# Recognizing a helix and its surroundings on TusB

A tyrosine on a helix of TusB, a sulfurtransferase complex subunit from Acinetobacter, was the meeting point for both helices of a 91-residue minibinder. Nothing was measured in a laboratory: a predictive model computed both the structures and the effects of the mutations.

Target sequence: MSTLFLIQSDFAATPHILNKLQSLYMQDDFIILMGEAVQFITDAFLQTLNKIYLLETDCDTLMNLDIKNIEIIQYQDFAKLCIQHTRCISLK

Starting binder: GIVLEKDGNEIKLRDKDGYELIIEADPESSTLIISANEDDYELETELEKEELVEAWNELWEVLKSVFDEYRGENIPLDKLVLIAKVIIERR

Here is the predicted structure of the unmutated complex.
């Protein structure tokens, strides 16, 4: 059973939240990074992962970054991920 | 098929197997009411009336798309509430 993590922390809290995520994350878990937390996409832990999901509406904050491990999704895809995962954890 | 209705402040989705999803916007109380087979949740918001209606329309479009794909499958109320909360928090 994989977990879907929703990272919804503001800018100031996100470093702490990412440390918490790292302690909870198991292989094959899914991560959606949202809002101000998207500014931390270059975090060392996050860059070790195969894929991180981002909402299309948050992509403006990634201007001029060449990040290989992201997948841009719309709200429909977000909803599908929520429904597909029995265990969803919001960190904020 | 699916019966899809949007009327006033209420959106209703119903399949032939009797699954029913209702999303109601109450702009006077800044509240969305989300019902799945008569279990409901009142999601209170900080949104102004127009913003609530915009969020309600966006949630409708998202859930309509998901409902069509998962035809014949009940979507748990807690998932509907989670999706709605995320959409609200981003406005």
């Amino acid at each position: 059973m994989s977990t879907l993590f929703l990272i919804q922390s503001d800018f100031a809290a996100t470093p702490h939240i990412l440390n918490k995520l790292q302690s909870l994350y198991m292989q094959d878990d899914f991560i959606i990074l949202m809002g101000e937390a998207v500014q931390f996409i270059t975090d060392a832990f996050l860059q070790t992962l195969n894929k991180i999901y981002l909402l299309e509406t948050d992509c403006d904050t990634l201007m001029n970054l060449d990040i290989k491990n992201i997948e841009i999704i719309q709200y429909q895809d977000f909803a599908k991920l929520c429904i597909q995962h029995t265990r969803c954890i919001s960190l904020k | 098929g699916i019966v899809l209705e949007k009327d006033g402040n209420e959106i209703k989705l119903r399949d032939k197997d009797g699954y029913e999803l209702i999303i109601e916007a109450d702009p006077e109380s800044s509240t969305l009411i989300i019902s799945a087979n008569e279990d409901d949740y009142e999601l209170e918001t900080e949104l102004e009336k127009e913003e609530l209606v915009e969020a309600w329309n966006e949630l409708w479009e998202v859930l309509k798309s998901v409902f069509d794909e998962y035809r014949g499958e009940n979507i748990p109320l807690d998932k509907l509430v989670l999706i709605a909360k995320v959409i609200i928090e981003r406005r």

That tyrosine, target Tyr75, touched Glu58 and Val62 of the binder's first helix and Ile87 and Arg90 of its second. The first helix also met target Gln76, Lys80, Ile83 and Gln84. The second laid nonpolar side chains against target Leu6, Met34, Phe78 and Cys82, with polar contacts on either side.

Each candidate was made from, and compared with, the baseline, meaning the best design so far. Its mutations were carried forward only if it became the new baseline.

## The second helix and its neighbors

Candidate 1, p.Tyr70Gln + p.Lys79Leu, was predicted to diminish binding greatly. In the first helix, Gln70 traded a hydrogen bond to target Gln84 for packing on target Ile83. In the second, Lys79 had hydrogen-bonded to the target backbone at Cys82, His85 and Thr86. Leucine, whose side chain has no donor, merely rested against target Cys82 and Cys88.

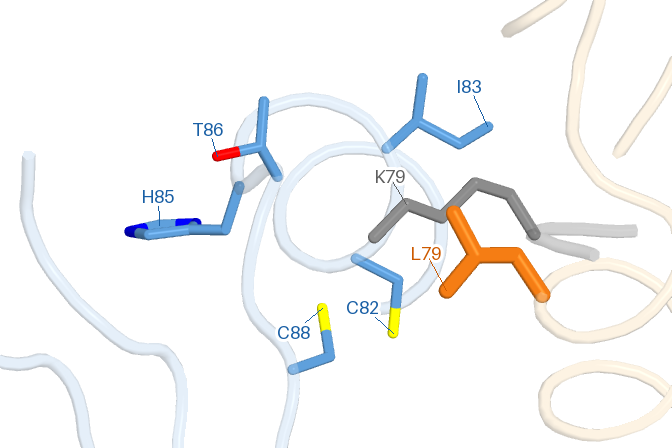
The p.Lys79Leu site, with the old side chain gray, the new one orange, and target residues including Cys82, His85 and Thr86 blue. In every panel, a dashed line is a polar contact in that particular model; the description keeps to bonds found in a majority of the models.

Candidate 2, p.Val62Arg + p.Lys79Val, was expected to hurt badly. It put a charge where binder Val62 had met target Tyr75 and removed the lysine's amino group. No reliable pose emerged, leaving the new contacts unknown.

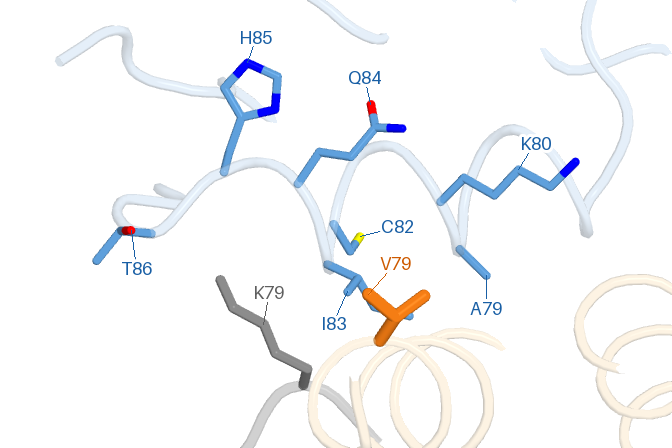
The p.Lys79Val mutation, laid onto the baseline pose near target Cys82, His85 and Thr86.

For candidate 3, p.Glu58Ile + p.Leu82Val, the prediction was diminished binding. Ile58 still lay against target Tyr75. In the second helix, however, Leu82 had reached target Leu6, Cys82 and Cys88, whereas valine only grazed Leu6 and Cys82, suggesting that it was too short.

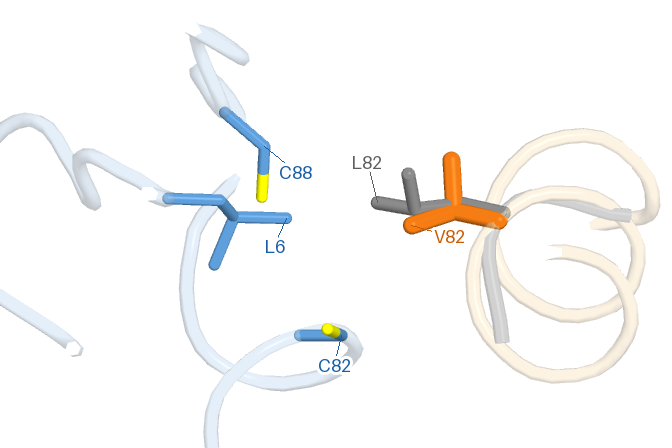
The p.Leu82Val site facing target Leu6, Cys82 and Cys88.

Candidate 4, p.Glu58Gln + p.Glu61Asp + p.Arg90Asn, was predicted to boost binding and became the baseline. From the first helix, Gln58 and Asp61 brushed target Tyr75 and Gln76, respectively. Arg90 had formed a salt bridge with target Asp58 and contacted target Leu55, Thr57 and Tyr75. Asn90 instead hydrogen-bonded to the target's Asp58, Tyr75 and Gly35 backbone. A compact amide may have suited this polar spot, though its contribution was not isolated.

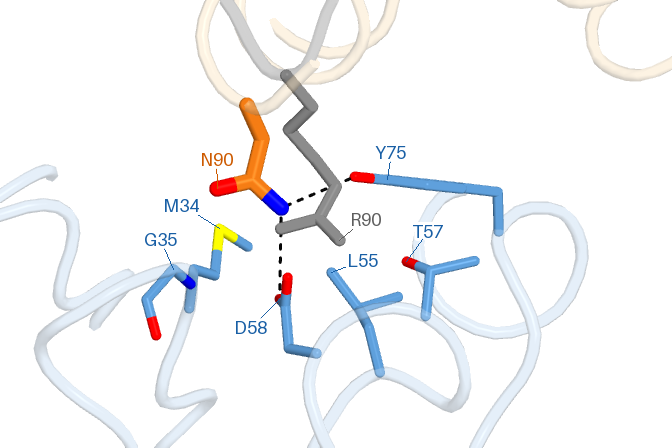
The p.Arg90Asn site among target Gly35, Asp58 and Tyr75.

## The supporting strands and the polar edge

Candidate 5, p.Val3Thr + p.Ile88Val, was expected to help and was adopted as the baseline. Neither position, in the first strand and second helix respectively, touched TusB steadily before or after, so the contacts did not explain the gain.

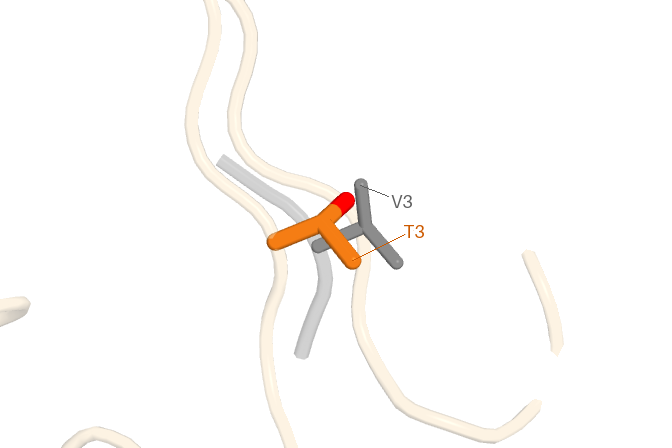
The p.Val3Thr site, with no target residue nearby.

With p.Glu20Thr + p.Glu42Val + p.Glu46Pro, candidate 6 was predicted to diminish binding. All sat in binder strands without lasting target contact. Proline might have disturbed its strand, but the cause remained unclear.

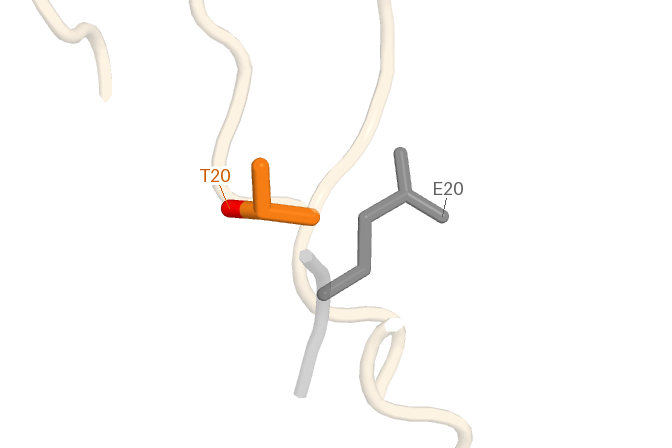
The p.Glu20Thr site, away from the target, with the old binder laid onto the new pose.

Candidate 7 combined p.Gln58Asn + p.Glu89Trp and was expected to hurt severely. The shorter Asn58 lost contact with target Tyr75. In the second helix, Glu89 had made a hydrogen bond to target Gln8 and a salt bridge to target Lys92. Tryptophan lay against both and bonded to the Gln8 backbone, but could not replace the charge pairing.

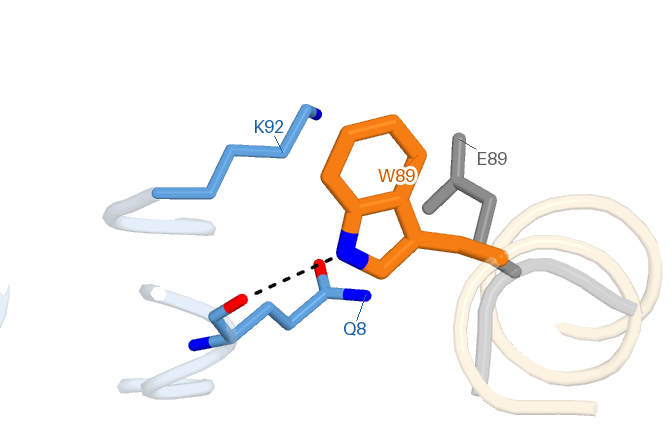
The p.Glu89Trp site beside target Gln8 and Lys92.

Sharply diminished binding was predicted for candidate 8, p.Lys79Ala + p.Ile87Glu. Alanine could not supply the lysine's bonds to the target backbone, and glutamate put a charge where Ile87 had met target Tyr75. The complex could not be modelled with confidence.

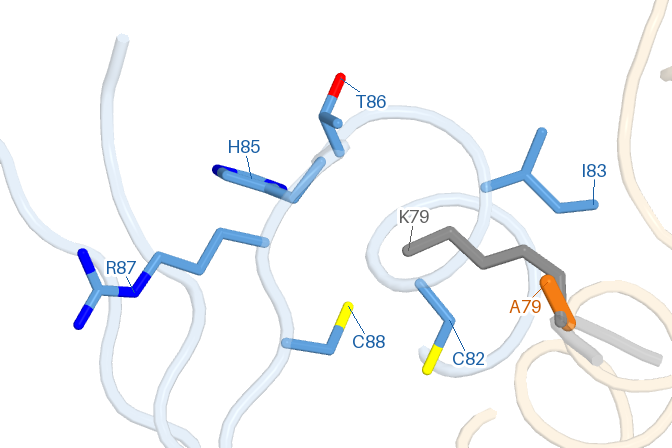
The p.Lys79Ala mutation, laid onto the baseline pose near target Cys82, His85 and Thr86.

Candidate 9, p.Ile2Leu + p.Glu5Lys + p.Glu73Ser, was predicted to leave binding essentially unchanged and was not kept. These loop and first-strand positions had no steady hold on TusB in either form.

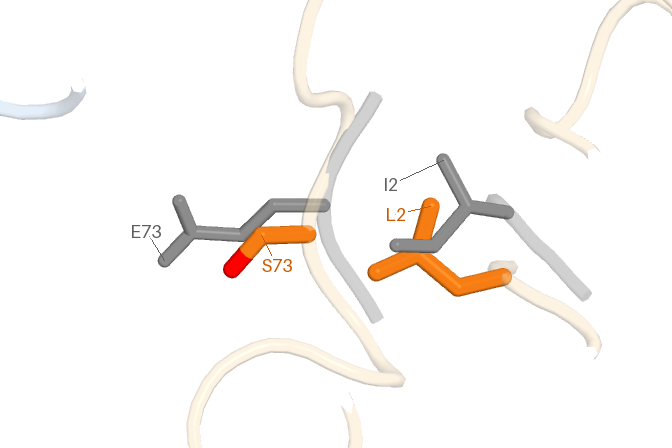
The p.Ile2Leu + p.Glu73Ser sites, with no target residue nearby.

## Along the target helix

Candidate 10, p.Ile75Trp + p.Ile83Met, was expected to hurt greatly. In the binder's loop, Trp75 lost the contact that isoleucine had made with target Ile83. In its second helix, Met83 kept target Phe78, Ala79 and Ile83 but lost Cys82. Compact, branched side chains may have fitted better.

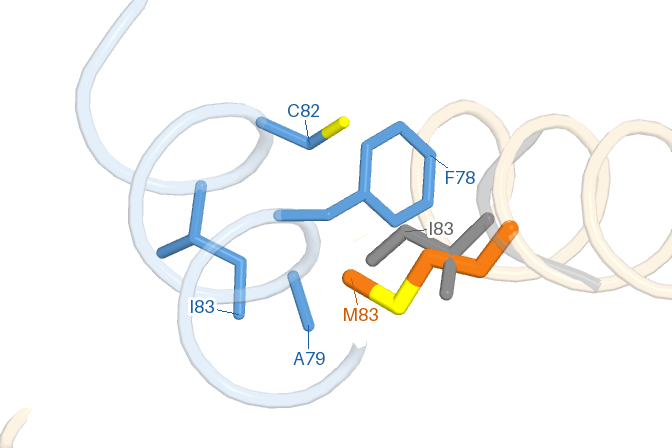
Binder p.Ile83Met against target Phe78, Ala79, Cys82 and Ile83.

In candidate 11, p.Lys79Met + p.Glu89Met was predicted to diminish binding steeply. Met79 lay against target Cys82, Ile83 and Cys88 without the backbone hydrogen bonds, while Met89 let go of target Gln8 and Lys92. Length alone apparently could not stand in for charged tips.

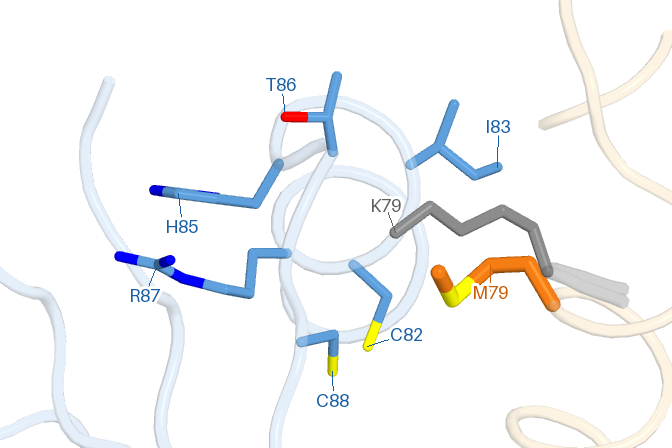
The p.Lys79Met site near target Cys82, Ile83 and Cys88.

Candidate 12, p.Val62Ala + p.Val66Ala + p.Glu69Gln, was expected to hurt substantially. Along the first helix, Ala62 still touched target Tyr75, and position 66 shifted from target Ile83 to Ala79 and Lys80. Gln69 stayed against target Lys80 but lost the salt bridge. Reduced nonpolar bulk, lost charge or both could have been responsible.

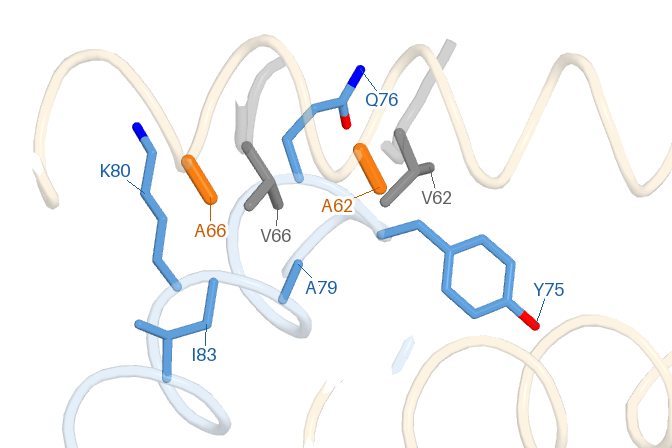
The p.Val62Ala + p.Val66Ala sites along target Tyr75, Ala79, Lys80 and Ile83.

Candidate 13, p.Glu24Arg + p.Glu73Ser, was predicted to diminish binding. Neither the third-strand position nor the loop position contacted TusB steadily. Elsewhere, binder Tyr70 regained its bond to target Gln84 while Val86 left target Gln8, among mixed changes that offered no clear explanation.

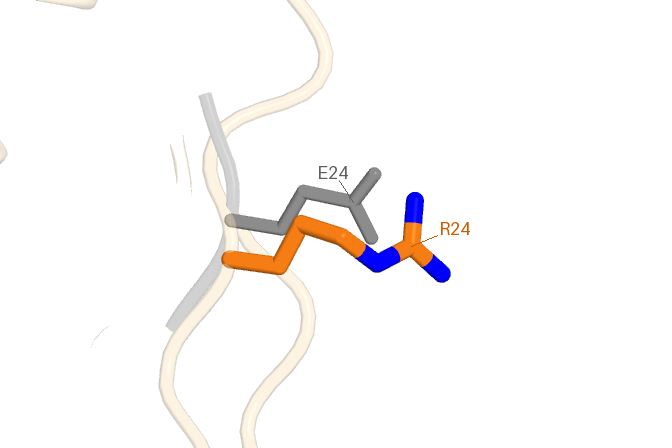
The p.Glu24Arg site, away from the target, with the old binder laid onto the new pose.

The pair p.Glu69Ser + p.Lys79Met, candidate 14, was expected to hurt badly. Ser69 only skimmed target Lys80, with no salt bridge, and Met79 again replaced bonds to the target backbone with nonpolar contact. Either loss could have mattered.

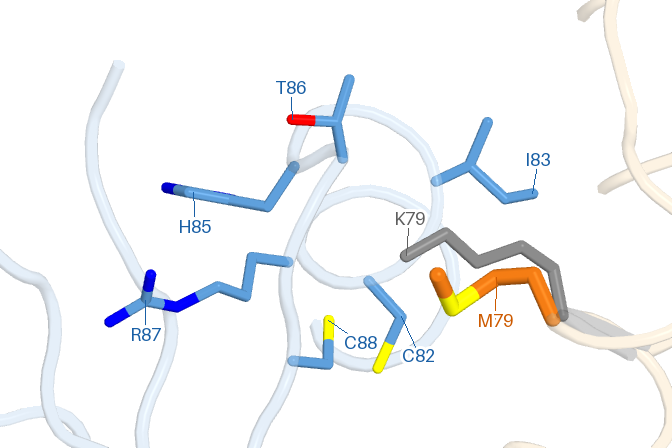
The p.Lys79Met site beside target Cys82, His85 and Thr86.

## The scaffold and the nonpolar center

Candidate 15, p.Leu13Val + p.Glu44Arg, was predicted to boost binding and became the baseline. Both positions, in the second and fifth strands, lacked steady target contact. Binder Ser65 settled against target Gln76, while binder Lys85 approached the like-charged target Lys92. Any benefit was presumably indirect.

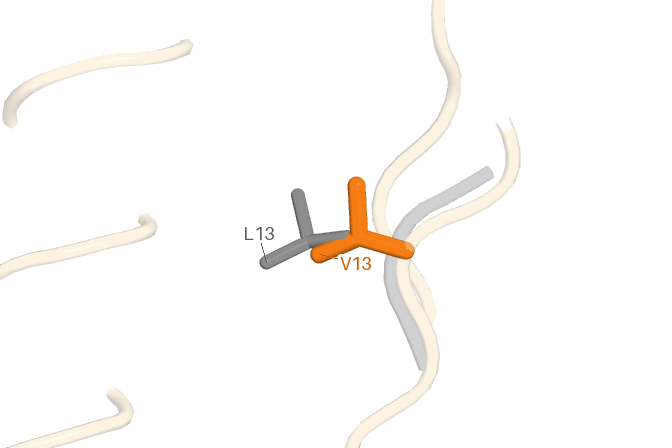
The p.Leu13Val site, with no target residue nearby.

For candidate 16, p.Tyr70His + p.Ile83Phe, the prediction was greatly diminished binding. Binder Tyr70 had by then rested on target Ile83, which histidine scarcely reached. Binder Phe83 gave up target Cys82 and Ile83 for Tyr75, and Lys79 lost its bond to the target Cys82 backbone. The phenyl ring may have been too bulky.

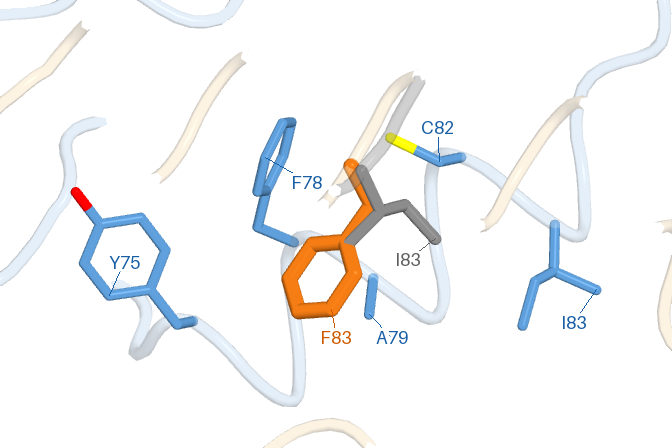
Binder p.Ile83Phe among target Tyr75, Phe78, Ala79 and Cys82.

Candidate 17, p.Asp61Ala + p.Val86Pro, was expected to hurt. Ala61 lost a faint contact with target Gln76. Pro86 kept target Met34 and Phe78 but exchanged Gln8 for Tyr75, and binder Glu89 lost its bond to target Gln8. Proline, lacking a backbone amide hydrogen, may have distorted the second helix.

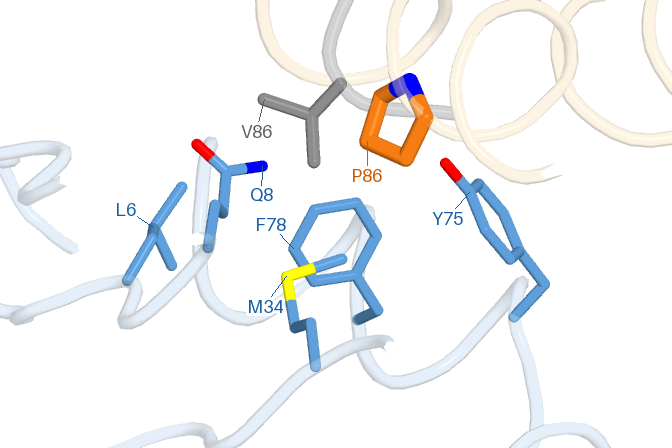
The p.Val86Pro site near target Gln8, Met34, Tyr75 and Phe78.

With p.Asp61Phe + p.Val86Leu + p.Ile87Val, candidate 18 was predicted to diminish binding severely. It enlarged the side chains that had faced target Gln76 and the Met34–Phe78 patch, and shortened one at target Tyr75. Without a trustworthy pose, poor fit remained a conjecture.

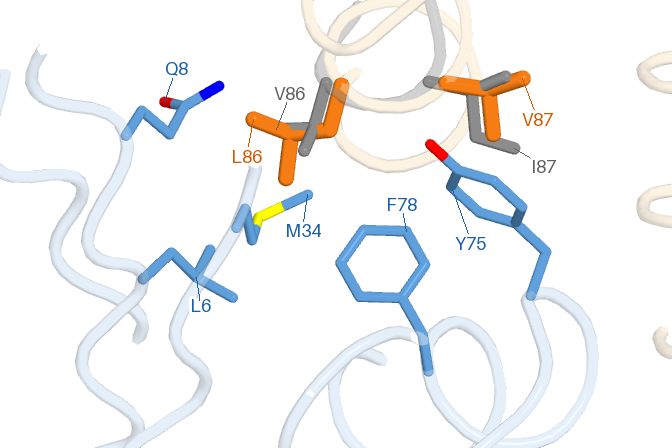
The p.Val86Leu + p.Ile87Val mutations, laid onto the baseline pose near target Met34, Tyr75 and Phe78.

Candidate 19, p.Ile87His + p.Glu89Ala + p.Asn90Tyr, was expected to hurt greatly. It replaced a nonpolar partner of target Tyr75, removed the charge facing target Lys92 and put a ring where asparagine had bonded to target Gly35 and Asp58. No dependable pose showed which mattered.

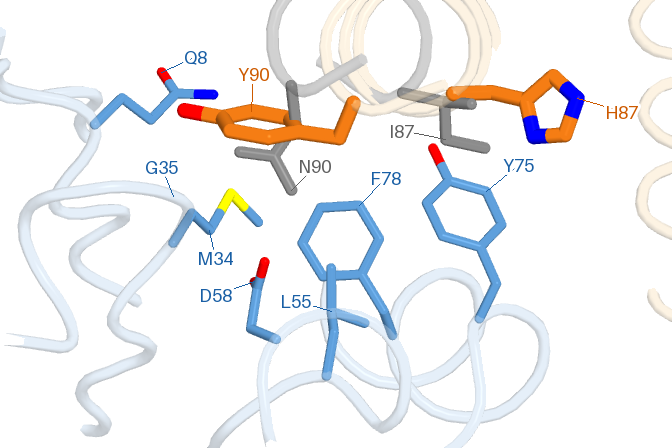
The p.Ile87His + p.Asn90Tyr mutations, laid onto the baseline pose near target Gly35, Asp58 and Tyr75.

## The whole interface

The best design was candidate 15, predicted to bind far better than the start. It carried p.Val3Thr + p.Leu13Val + p.Glu44Arg + p.Glu58Gln + p.Glu61Asp + p.Ile88Val + p.Arg90Asn.

Final binder: GITLEKDGNEIKVRDKDGYELIIEADPESSTLIISANEDDYELRTELEKEELVEAWNQLWDVLKSVFDEYRGENIPLDKLVLIAKVIVENR

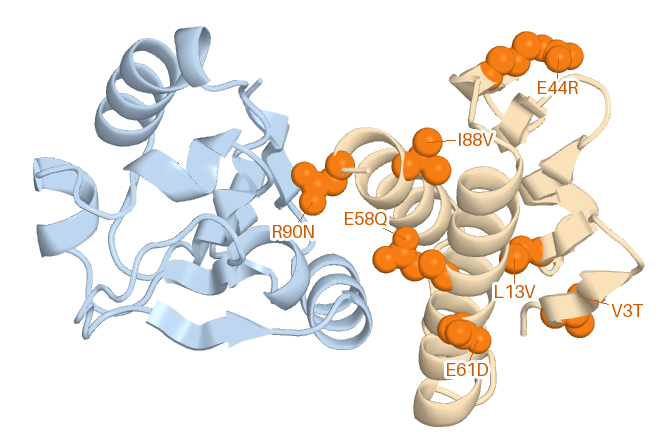
The final complex, with TusB pale blue, the binder pale orange and side chains differing from the start as orange spheres.

The predictions favored a closely fitted aliphatic center on the binder's second helix: Leu82 against target Leu6 and Cys88, Ile83 against target Phe78 and Cys82, Val86 against target Met34, and Ile87 against target Tyr75. Binder Val62, Val66 and Tyr70 extended this packing along the target helix.

Around that center, they favored Lys79 as a donor to the target backbone, Glu69 and Glu89 opposite target Lys80 and Lys92, and a small amide at binder position 90. Because mutations always came in groups, these preferences were inferences. Every candidate that replaced binder Lys79, Glu69, Glu89, Ile83 or Ile87 was predicted to bind far worse. The changes to avoid were therefore removing those charges, resizing the central side chains or making them polar, and placing proline in a helix or strand.